# How a nanobody meets a Helicobacter DUF4333 protein

The starting design is a nanobody (VHH) that sits across helices, strands and loops of its target, a DUF4333 domain-containing protein from Helicobacter. All structures and binding effects here come from computation, not measurement.

Target sequence: MKKLGAFVMSVVVTGMLSGCFDSTPSCDNKVITQHLNDVLTELYKNVATFSLSEYKTERVDDNAKKVTCQAKISVTAFGQTNTDILRYTAQNTGKDIEVEILDD

Starting nanobody: QVQLQESGGGLVQPGGSLRLSCAASGFFLSLPEQNWVRQAPEKGLEWVSAISGPNGLTYYKDSVKGRFTVSRDNAKNTLYLQMNSLKPEDAAQYYCAKSSDDSPYEFDYRGQGTQVTVSS

Folding the sequences together gives this model.
């Protein structure tokens, strides 16, 4: 079963140190928010534009190195702008950071 | 592959209400956007409403705003259009559709549509 909001993409993060992903990522980390922007850009393509702001931490799981996050999303389509809360997770897998958008 | 089947149209008096359904198979509701479009005789295809993104944000043509409500039920793989305060101008064949990747105003529709007729 596929849900619209279950988008998982892996991001390879280049760092200055070996093992650069030893910790749980923060919700507003620029690598994560850039990845989120890339996913949403591909999702909306030419049918809508969007912006993200106001990042908040909902839950942290340090054992899994996974954080559950919220961001304000504004989506403009057909000359109209609507806003809501986008929920997503970011997980350090040891080699990259995986970001998953959660649907309603 | 995606199959779409619209239903719920009919004959109604001005001011009446109808609820359209679009039963989908395949990945239609996982697409970035689902639309209702309509076509009256000898007129081009007209966009009516959209529901978009993982949050299900809704958008309406100005002339139907406040009267129509688009919604979806992912568990039933179904898109809906609740139409209230219907006017003769709303009479058309209604289709569910996705937007083209190239333009939000080009639509791919594959069902037979459902006819809405509004008469005094």
């Amino acid at each position: 079963m596929k849900k619209l909001g279950a988008f998982v993409m892996s991001v390879v993060v280049t760092g200055m140190l070996s093992g650069c992903f030893d910790s749980t990522p923060s919700c507003d980390n620029k690598v994560i928010t850039q990845h989120l922007n890339d996913v949403l850009t591909e999702l909306y393509k030419n049918v809508a534009t969007f912006s993200l702001s106001e990042y908040k931490t909902e839950r942290v799981d340090d054992n899994a190195k996974k954080v559950t996050c919220q961001a304000k999303i504004s989506v403009t389509a057909f000359g109209q702008t609507n806003t809501d809360i986008l929920r997503y997770t970011a997980q350090n897998t040891g080699k990259d950071i995986e970001v998953e958008i959660l649907d309603d | 592959q995606v199959q779409l089947q619209e239903s719920g149209g009919g004959l109604v008096q001005p001011g009446g209400s109808l609820r359209l359904s679009c039963a989908a198979s395949g990945f239609f509701l996982s697409l970035p956007e689902q639309n209702w479009v309509r076509q009256a005789p000898e007129k081009g295809l007209e966009w009516v409403s959209a529901i978009s993104g993982p949050n299900g944000l809704t958008y309406y043509k100005d002339s139907v705003k406040g009267r129509f409500t688009v919604s979806r039920d992912n568990a039933k793989n179904t898109l809906y259009l609740q139409m209230n305060s219907l006017k003769p101008e709303d009479a058309a064949q209604y289709y569910c559709a996705k937007s083209s990747d190239d333009s939000p105003y080009e639509f791919d529709y594959r069902g037979q549509g459902t006819q809405v007729t509004v008469s005094s």

Numbering is sequential along each chain and follows no antibody scheme. The binder's CDR2 lies along the target's strands, where its Asn55, Leu57, Thr58 and Tyr59 meet the stretch from Val75 to Ile85. The binder's Glu33, Trp47, Ala50, Tyr59 and Tyr105 gather around target Phe78. Pro32 in CDR1 rests on target Leu43, while CDR3 meets target Asn46 and Val47.

## CDR1 and CDR3 against the target's loops

The first candidate combines Leu29Asp, Pro104Leu and Tyr105Phe, and is predicted to associate with the target less readily than the start. In CDR3, Leu104 keeps the proline's contact with target Val47 and adds Ala77 and Phe78, while Phe105 stays against Phe78. In CDR1, Asp29 gives up a faint touch on target Leu4. Binder Pro32 also leaves target Leu43, and binder Asp101 loses its backbone hydrogen bond to target Asn46. No single mutation can be blamed, and none is kept.

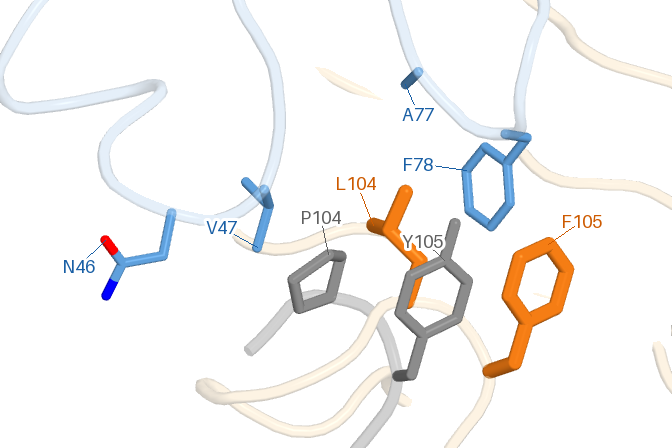
Pro104Leu and Tyr105Phe near target Asn46, Val47, Ala77 and Phe78, with old side chains gray, new ones orange and target residues blue. Each close-up shows one of several predicted models, with close polar atoms joined by dashes; the text follows the consensus of the predictions, so the two can differ.

## CDR2 along the target's strands

Leu57Gln is a probable impairment to predicted binding. The leucine lies against target Val75 and Asn82, whereas the glutamine cannot be placed reliably. A polar amide may be a poor partner for the valine's methyl groups.

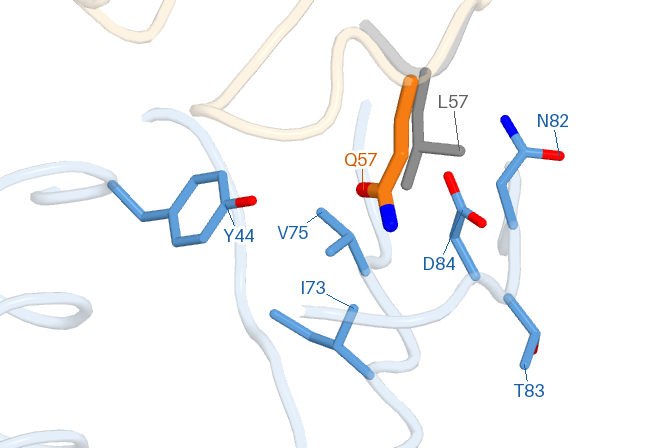
Leu57Gln with target Val75, Asn82 and Asp84.

It would seem that Tyr59Val leaves computed affinity far lower. The tyrosine hydrogen-bonds to the backbone of target Val75 and lies against Ala77, Phe78, Gln80 and Asn82. Valine's position is uncertain, but it has no hydroxyl and is presumably too short to cover that surface.

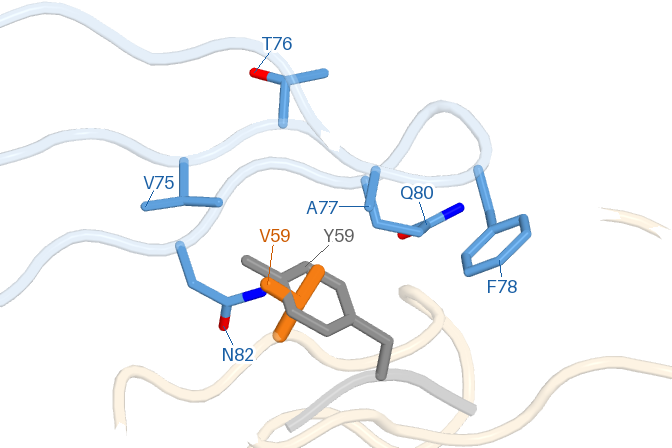
Tyr59Val among target Val75, Ala77, Phe78, Gln80 and Asn82.

Swap in Tyr59Gln and the nanobody is again expected to be a far weaker binder. Glutamine can form hydrogen bonds, yet no dependable arrangement emerges for it. Taken with valine, this suggests that the site favors tyrosine's combination of a broad ring and a polar tip.

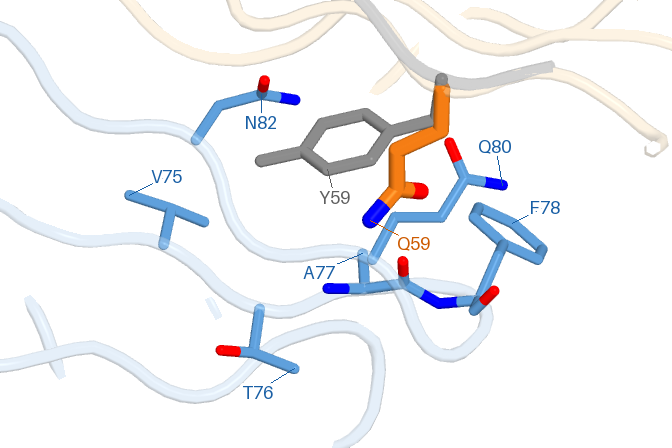
Tyr59Gln, laid onto the earlier design's pose, with target Val75, Ala77, Phe78, Gln80 and Asn82.

For Leu57Tyr, predicted affinity is sharply down. The model offers no trustworthy placement to compare with leucine's fit on target Val75 and Asn82. Since glutamine also does poorly, we can infer a preference for a nonpolar side chain of moderate size. The start remains the best design so far.

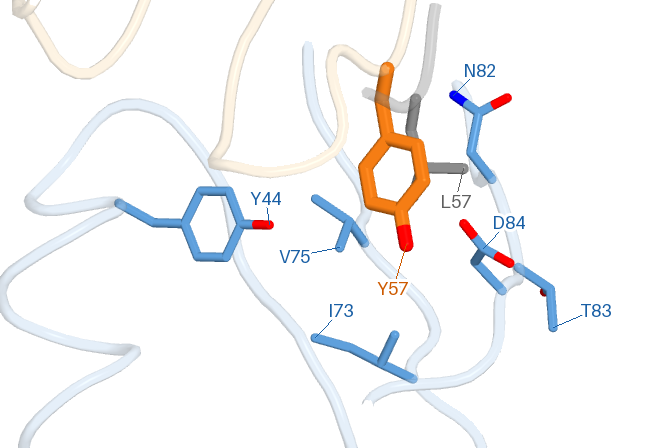
Leu57Tyr beside target Val75, Asn82 and Asp84.

## CDR1, CDR2 and the target's chain ends

With Leu29Ser, the binder is predicted to associate more readily than the start. Leucine grazes target Leu4, and serine instead grazes Lys2, while binder Asp101 gains contact with target Lys45. Such light touches explain little, though a small polar residue may suit this peripheral position. Ser29 is carried forward.

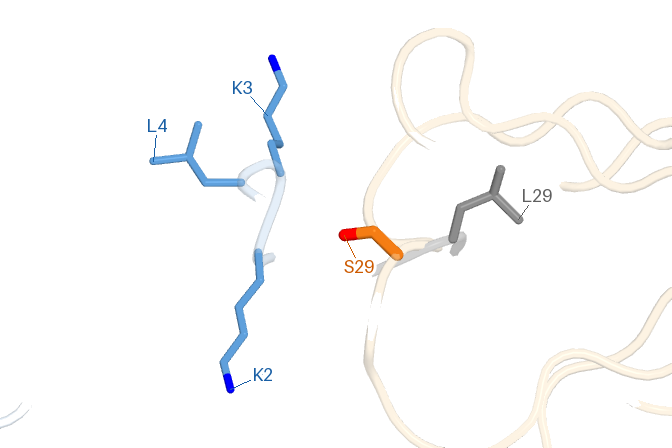
Leu29Ser near target Lys2, Lys3 and Leu4.

Asn55Lys is a likely setback for modelled binding, relative to the Ser29 design. Lysine keeps the hydrogen bond to the backbone of target Ile85, lies along Asp84, Ile85 and Leu86, and forms a salt bridge with Asp104. However, asparagine's hydrogen bond to target Asp84 disappears, as does a contact between binder Leu57 and that aspartate. A short, well-placed amide appears to be worth more here than a salt bridge on a flexible side chain, and Asn55 stays.

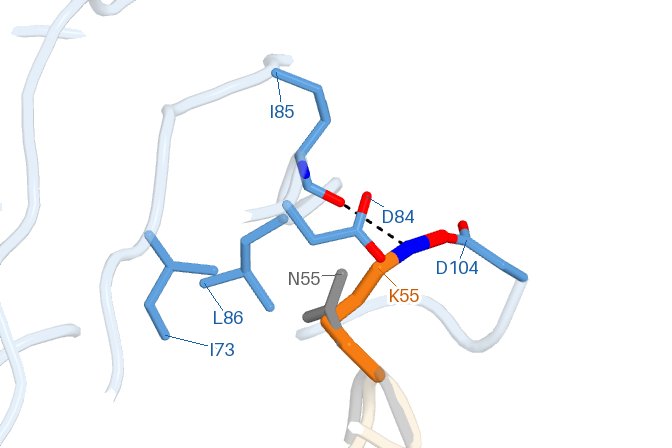
Asn55Lys with target Asp84, Ile85, Leu86 and Asp104.

## Around target Leu43 and Tyr44

Together, Phe27Leu, Leu31Gly and Glu33Met appear to leave computed affinity higher. Position 27 loses its contact with target Met1, and Gly31 brushes target Leu43 where leucine had no lasting partner. Met33 meets target Val47 and Phe78 as glutamate did, but brings no charge to these nonpolar groups. Binder Pro32 gains target Tyr44 and Val47, and binder Asp101 makes a backbone-to-backbone hydrogen bond with target Asn46, although binder Leu57 leaves target Asp84. This candidate alone cannot divide the credit, and all three mutations are kept.

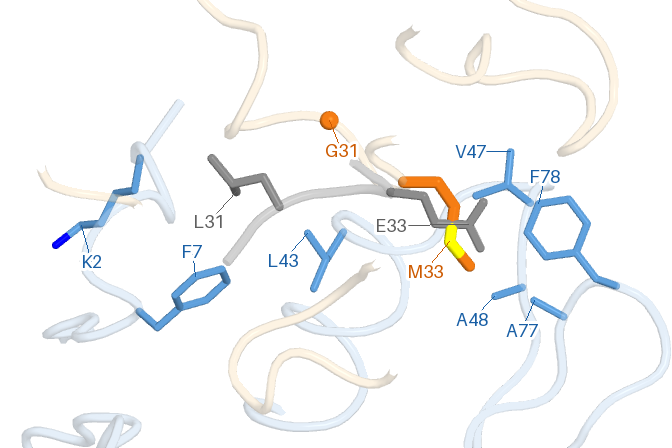
Glu33Met and Leu31Gly with target Leu43, Val47 and Phe78.

Put leucine back with Gly31Leu and the nanobody ends up a weaker predicted binder than the best design so far. The light touch on target Leu43 goes, and binder Asp101 loses target Lys45 and Asn46, while binder Leu57 regains target Asp84. This reversal isolates position 31 and shows that it matters. A bulky hydrophobic group with no steady partner may disturb how the loops sit, so Gly31 stays.

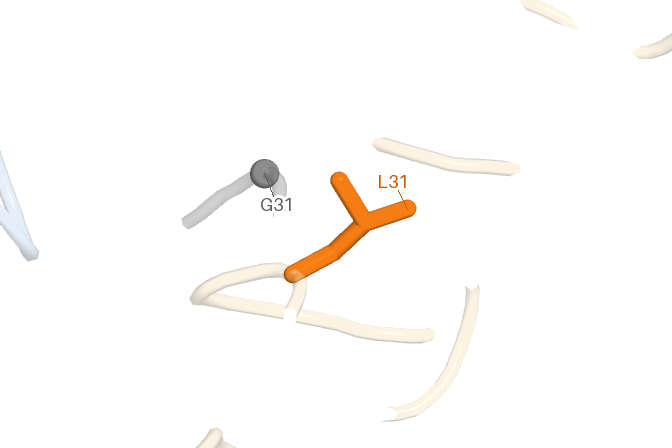
Gly31Leu, with no target residue close enough to be drawn.

Gly53Arg sends predicted affinity up. Glycine only skims target Leu43 and Tyr44, whereas arginine rests against Phe7 and makes a backbone hydrogen bond to Tyr44. Binder Pro32 also picks up target Leu43, and binder Leu57 recovers target Asp84. No salt bridge appears, so the benefit may come from better seating of CDR1 and CDR2. Arg53 joins the best design so far.

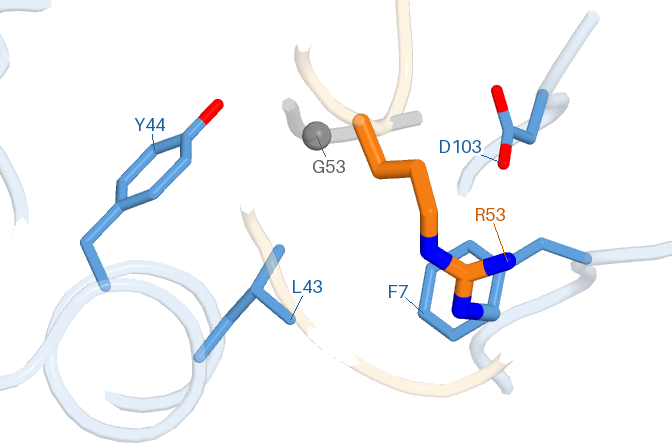
Gly53Arg among target Phe7, Leu43, Tyr44 and Asp103.

## The CDR1 and CDR3 flanks

Ser30Phe is probably a wash for computed binding. Serine's glancing contacts with target Phe7 and Leu43 vanish, and the ring finds no steady replacement. Binder Pro54 gains target Leu86, while binder Arg53 and Asn74 lose target Phe7 and Gly5, respectively. Either these changes offset each other or they matter little, which cautions against crediting arginine's benefit to Phe7 alone. Ser30 is retained.

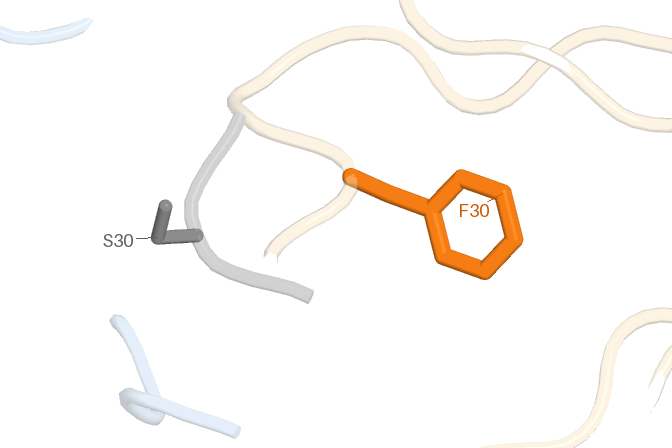
Ser30Phe, with the old binder laid onto the new pose and no target residue near enough to draw.

Asp101Thr seems to leave predicted affinity about where it was. Threonine still leans on target Lys45 but lacks the backbone hydrogen bond with Asn46. Binder Asn74 also loses target Gly5, and binder Pro104 loses target Phe78. The negative charge is apparently dispensable even beside a lysine, but the mutation is not adopted.

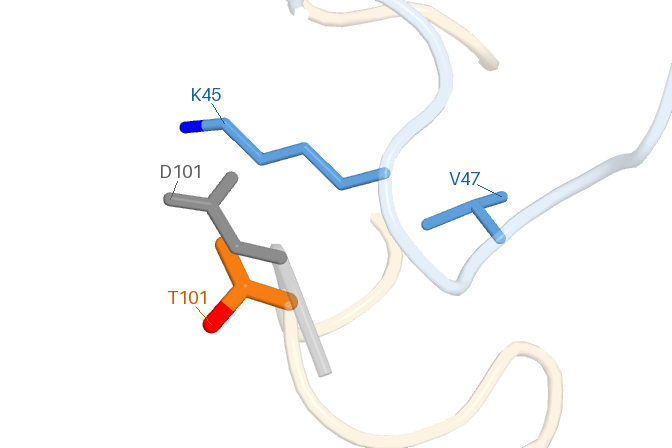
Asp101Thr beside target Lys45 and Val47.

Swap in Gly31Asn and the nanobody is expected to bind much like the best design so far. Asparagine has no persistent target contact, and binder Pro32 slips off target Val47. Glycine is kept but is evidently not essential, so the earlier penalty may reflect leucine's greater bulk or hydrophobicity.

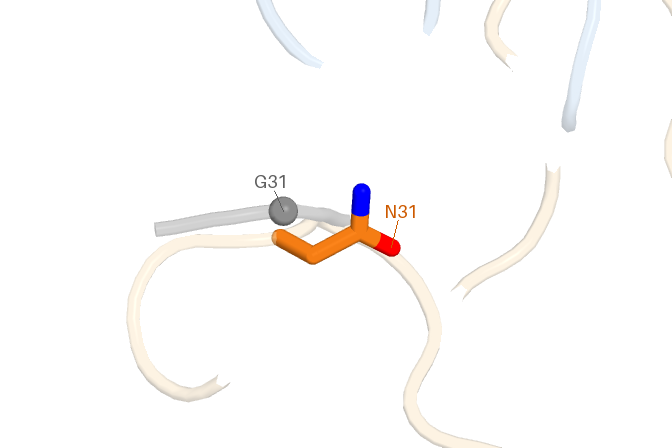
Gly31Asn, with no target residue within drawing distance.

For Asp101Ile, modelled affinity is essentially flat. Like threonine, isoleucine keeps the contact with target Lys45 and gives up the backbone bond with Asn46. Charged, polar and nonpolar residues thus fare alike here, suggesting that this bond contributes little. Asp101 remains.

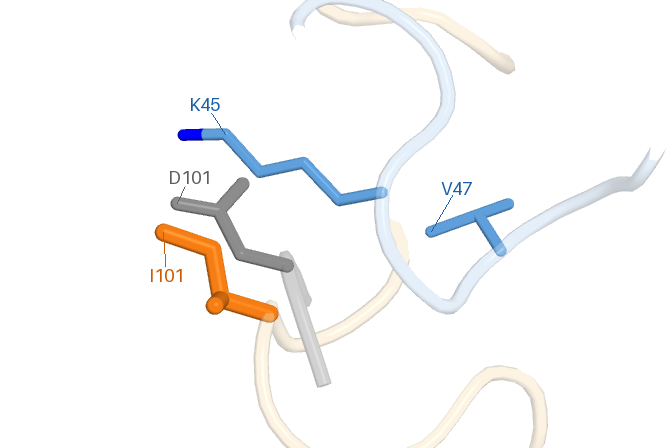
Asp101Ile next to target Lys45 and Val47.

## Across the target's helix and strands

A candidate carrying Pro32Ile, Leu57Thr and Ser99Met is predicted to associate far less readily than the best design so far. Ile32 holds target Leu43 and Tyr44 but loses Val47. Thr57 holds target Val75 and Asn82 but loses Asp84, and Met99 adds target Phe78 to Val47.

Elsewhere, binder Asn55 gains contact with target Ile73 but loses its hydrogen bonds to Asp84 and Ile85. The binder's Arg72 forms a salt bridge with target Asp103, and its Asn74 trades target Gly5 for a bond to the Asp103 backbone. Disruption of CDR2 plausibly outweighs the gains, but we cannot assign it to one mutation. All three are dropped.

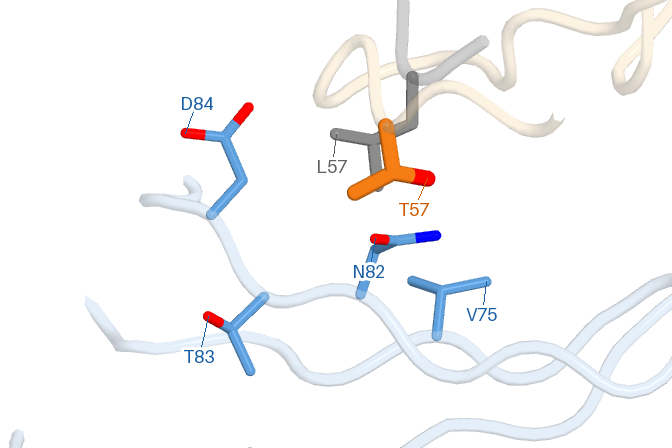
Leu57Thr with target Val75, Asn82, Thr83 and Asp84.

Arg53Val is a probable large impairment to predicted binding. Valine just grazes target Leu4, losing arginine's contact with Phe7 and backbone bond to Tyr44. Binder Pro54 moves from target Ile101 to Leu43, binder Asn55 exchanges target Asp84 for a hydrogen bond to Tyr44, and binder Leu57 gains target Thr83. Valine branches close to the backbone, unlike glycine or arginine, and may force the loop into a poorer shape. Arg53 stays.

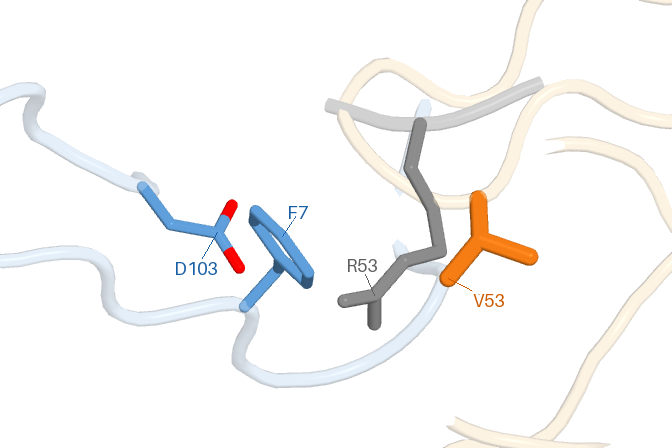
Arg53Val with target Phe7 and Asp103.

## The whole interface

The best design overall carries Phe27Leu, Leu29Ser, Leu31Gly, Glu33Met and Gly53Arg. It is predicted to bind far better than the start, and its interface is modelled with confidence.

Final nanobody: QVQLQESGGGLVQPGGSLRLSCAASGLFSSGPMQNWVRQAPEKGLEWVSAISRPNGLTYYKDSVKGRFTVSRDNAKNTLYLQMNSLKPEDAAQYYCAKSSDDSPYEFDYRGQGTQVTVSS

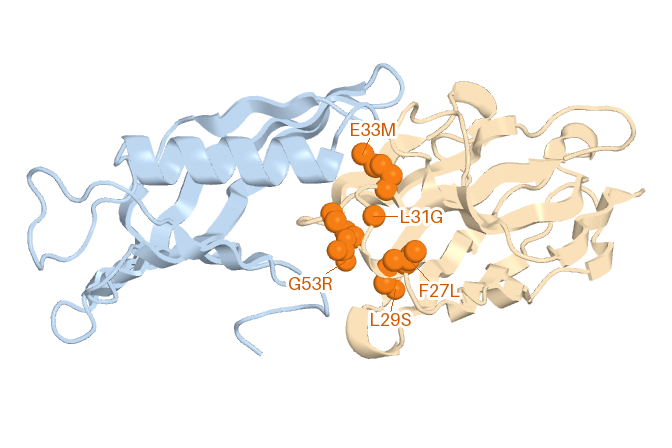
The final complex, with the target pale blue, the binder pale orange and side chains that differ from the start as orange spheres.

The predictions favor a binder anchored by CDR2. They prefer Tyr59 for its ring and its bond to the target's Val75 backbone, a medium-sized nonpolar Leu57 against target Val75 and Asn82, and the short amide of Asn55 at target Asp84 and Ile85. At position 53, the long arginine beside target Phe7 and Tyr44 does best. Binder Trp47, Ala50 and Tyr105 surround target Phe78, and binder Pro32 and Met33 cover target Val47, although none of these is tested alone.

In CDR1, the predictions favor small or polar residues over leucine, with serine at 29 and glycine or asparagine at 31. Positions 30 and 101 tolerate the replacements tried. The changes to avoid are valine at 53, lysine at 55, glutamine or tyrosine at 57, and loss of the ring at 59. New contacts, even salt bridges, are not expected to compensate when the hydrogen bonding between CDR2 and the target's strands is disturbed.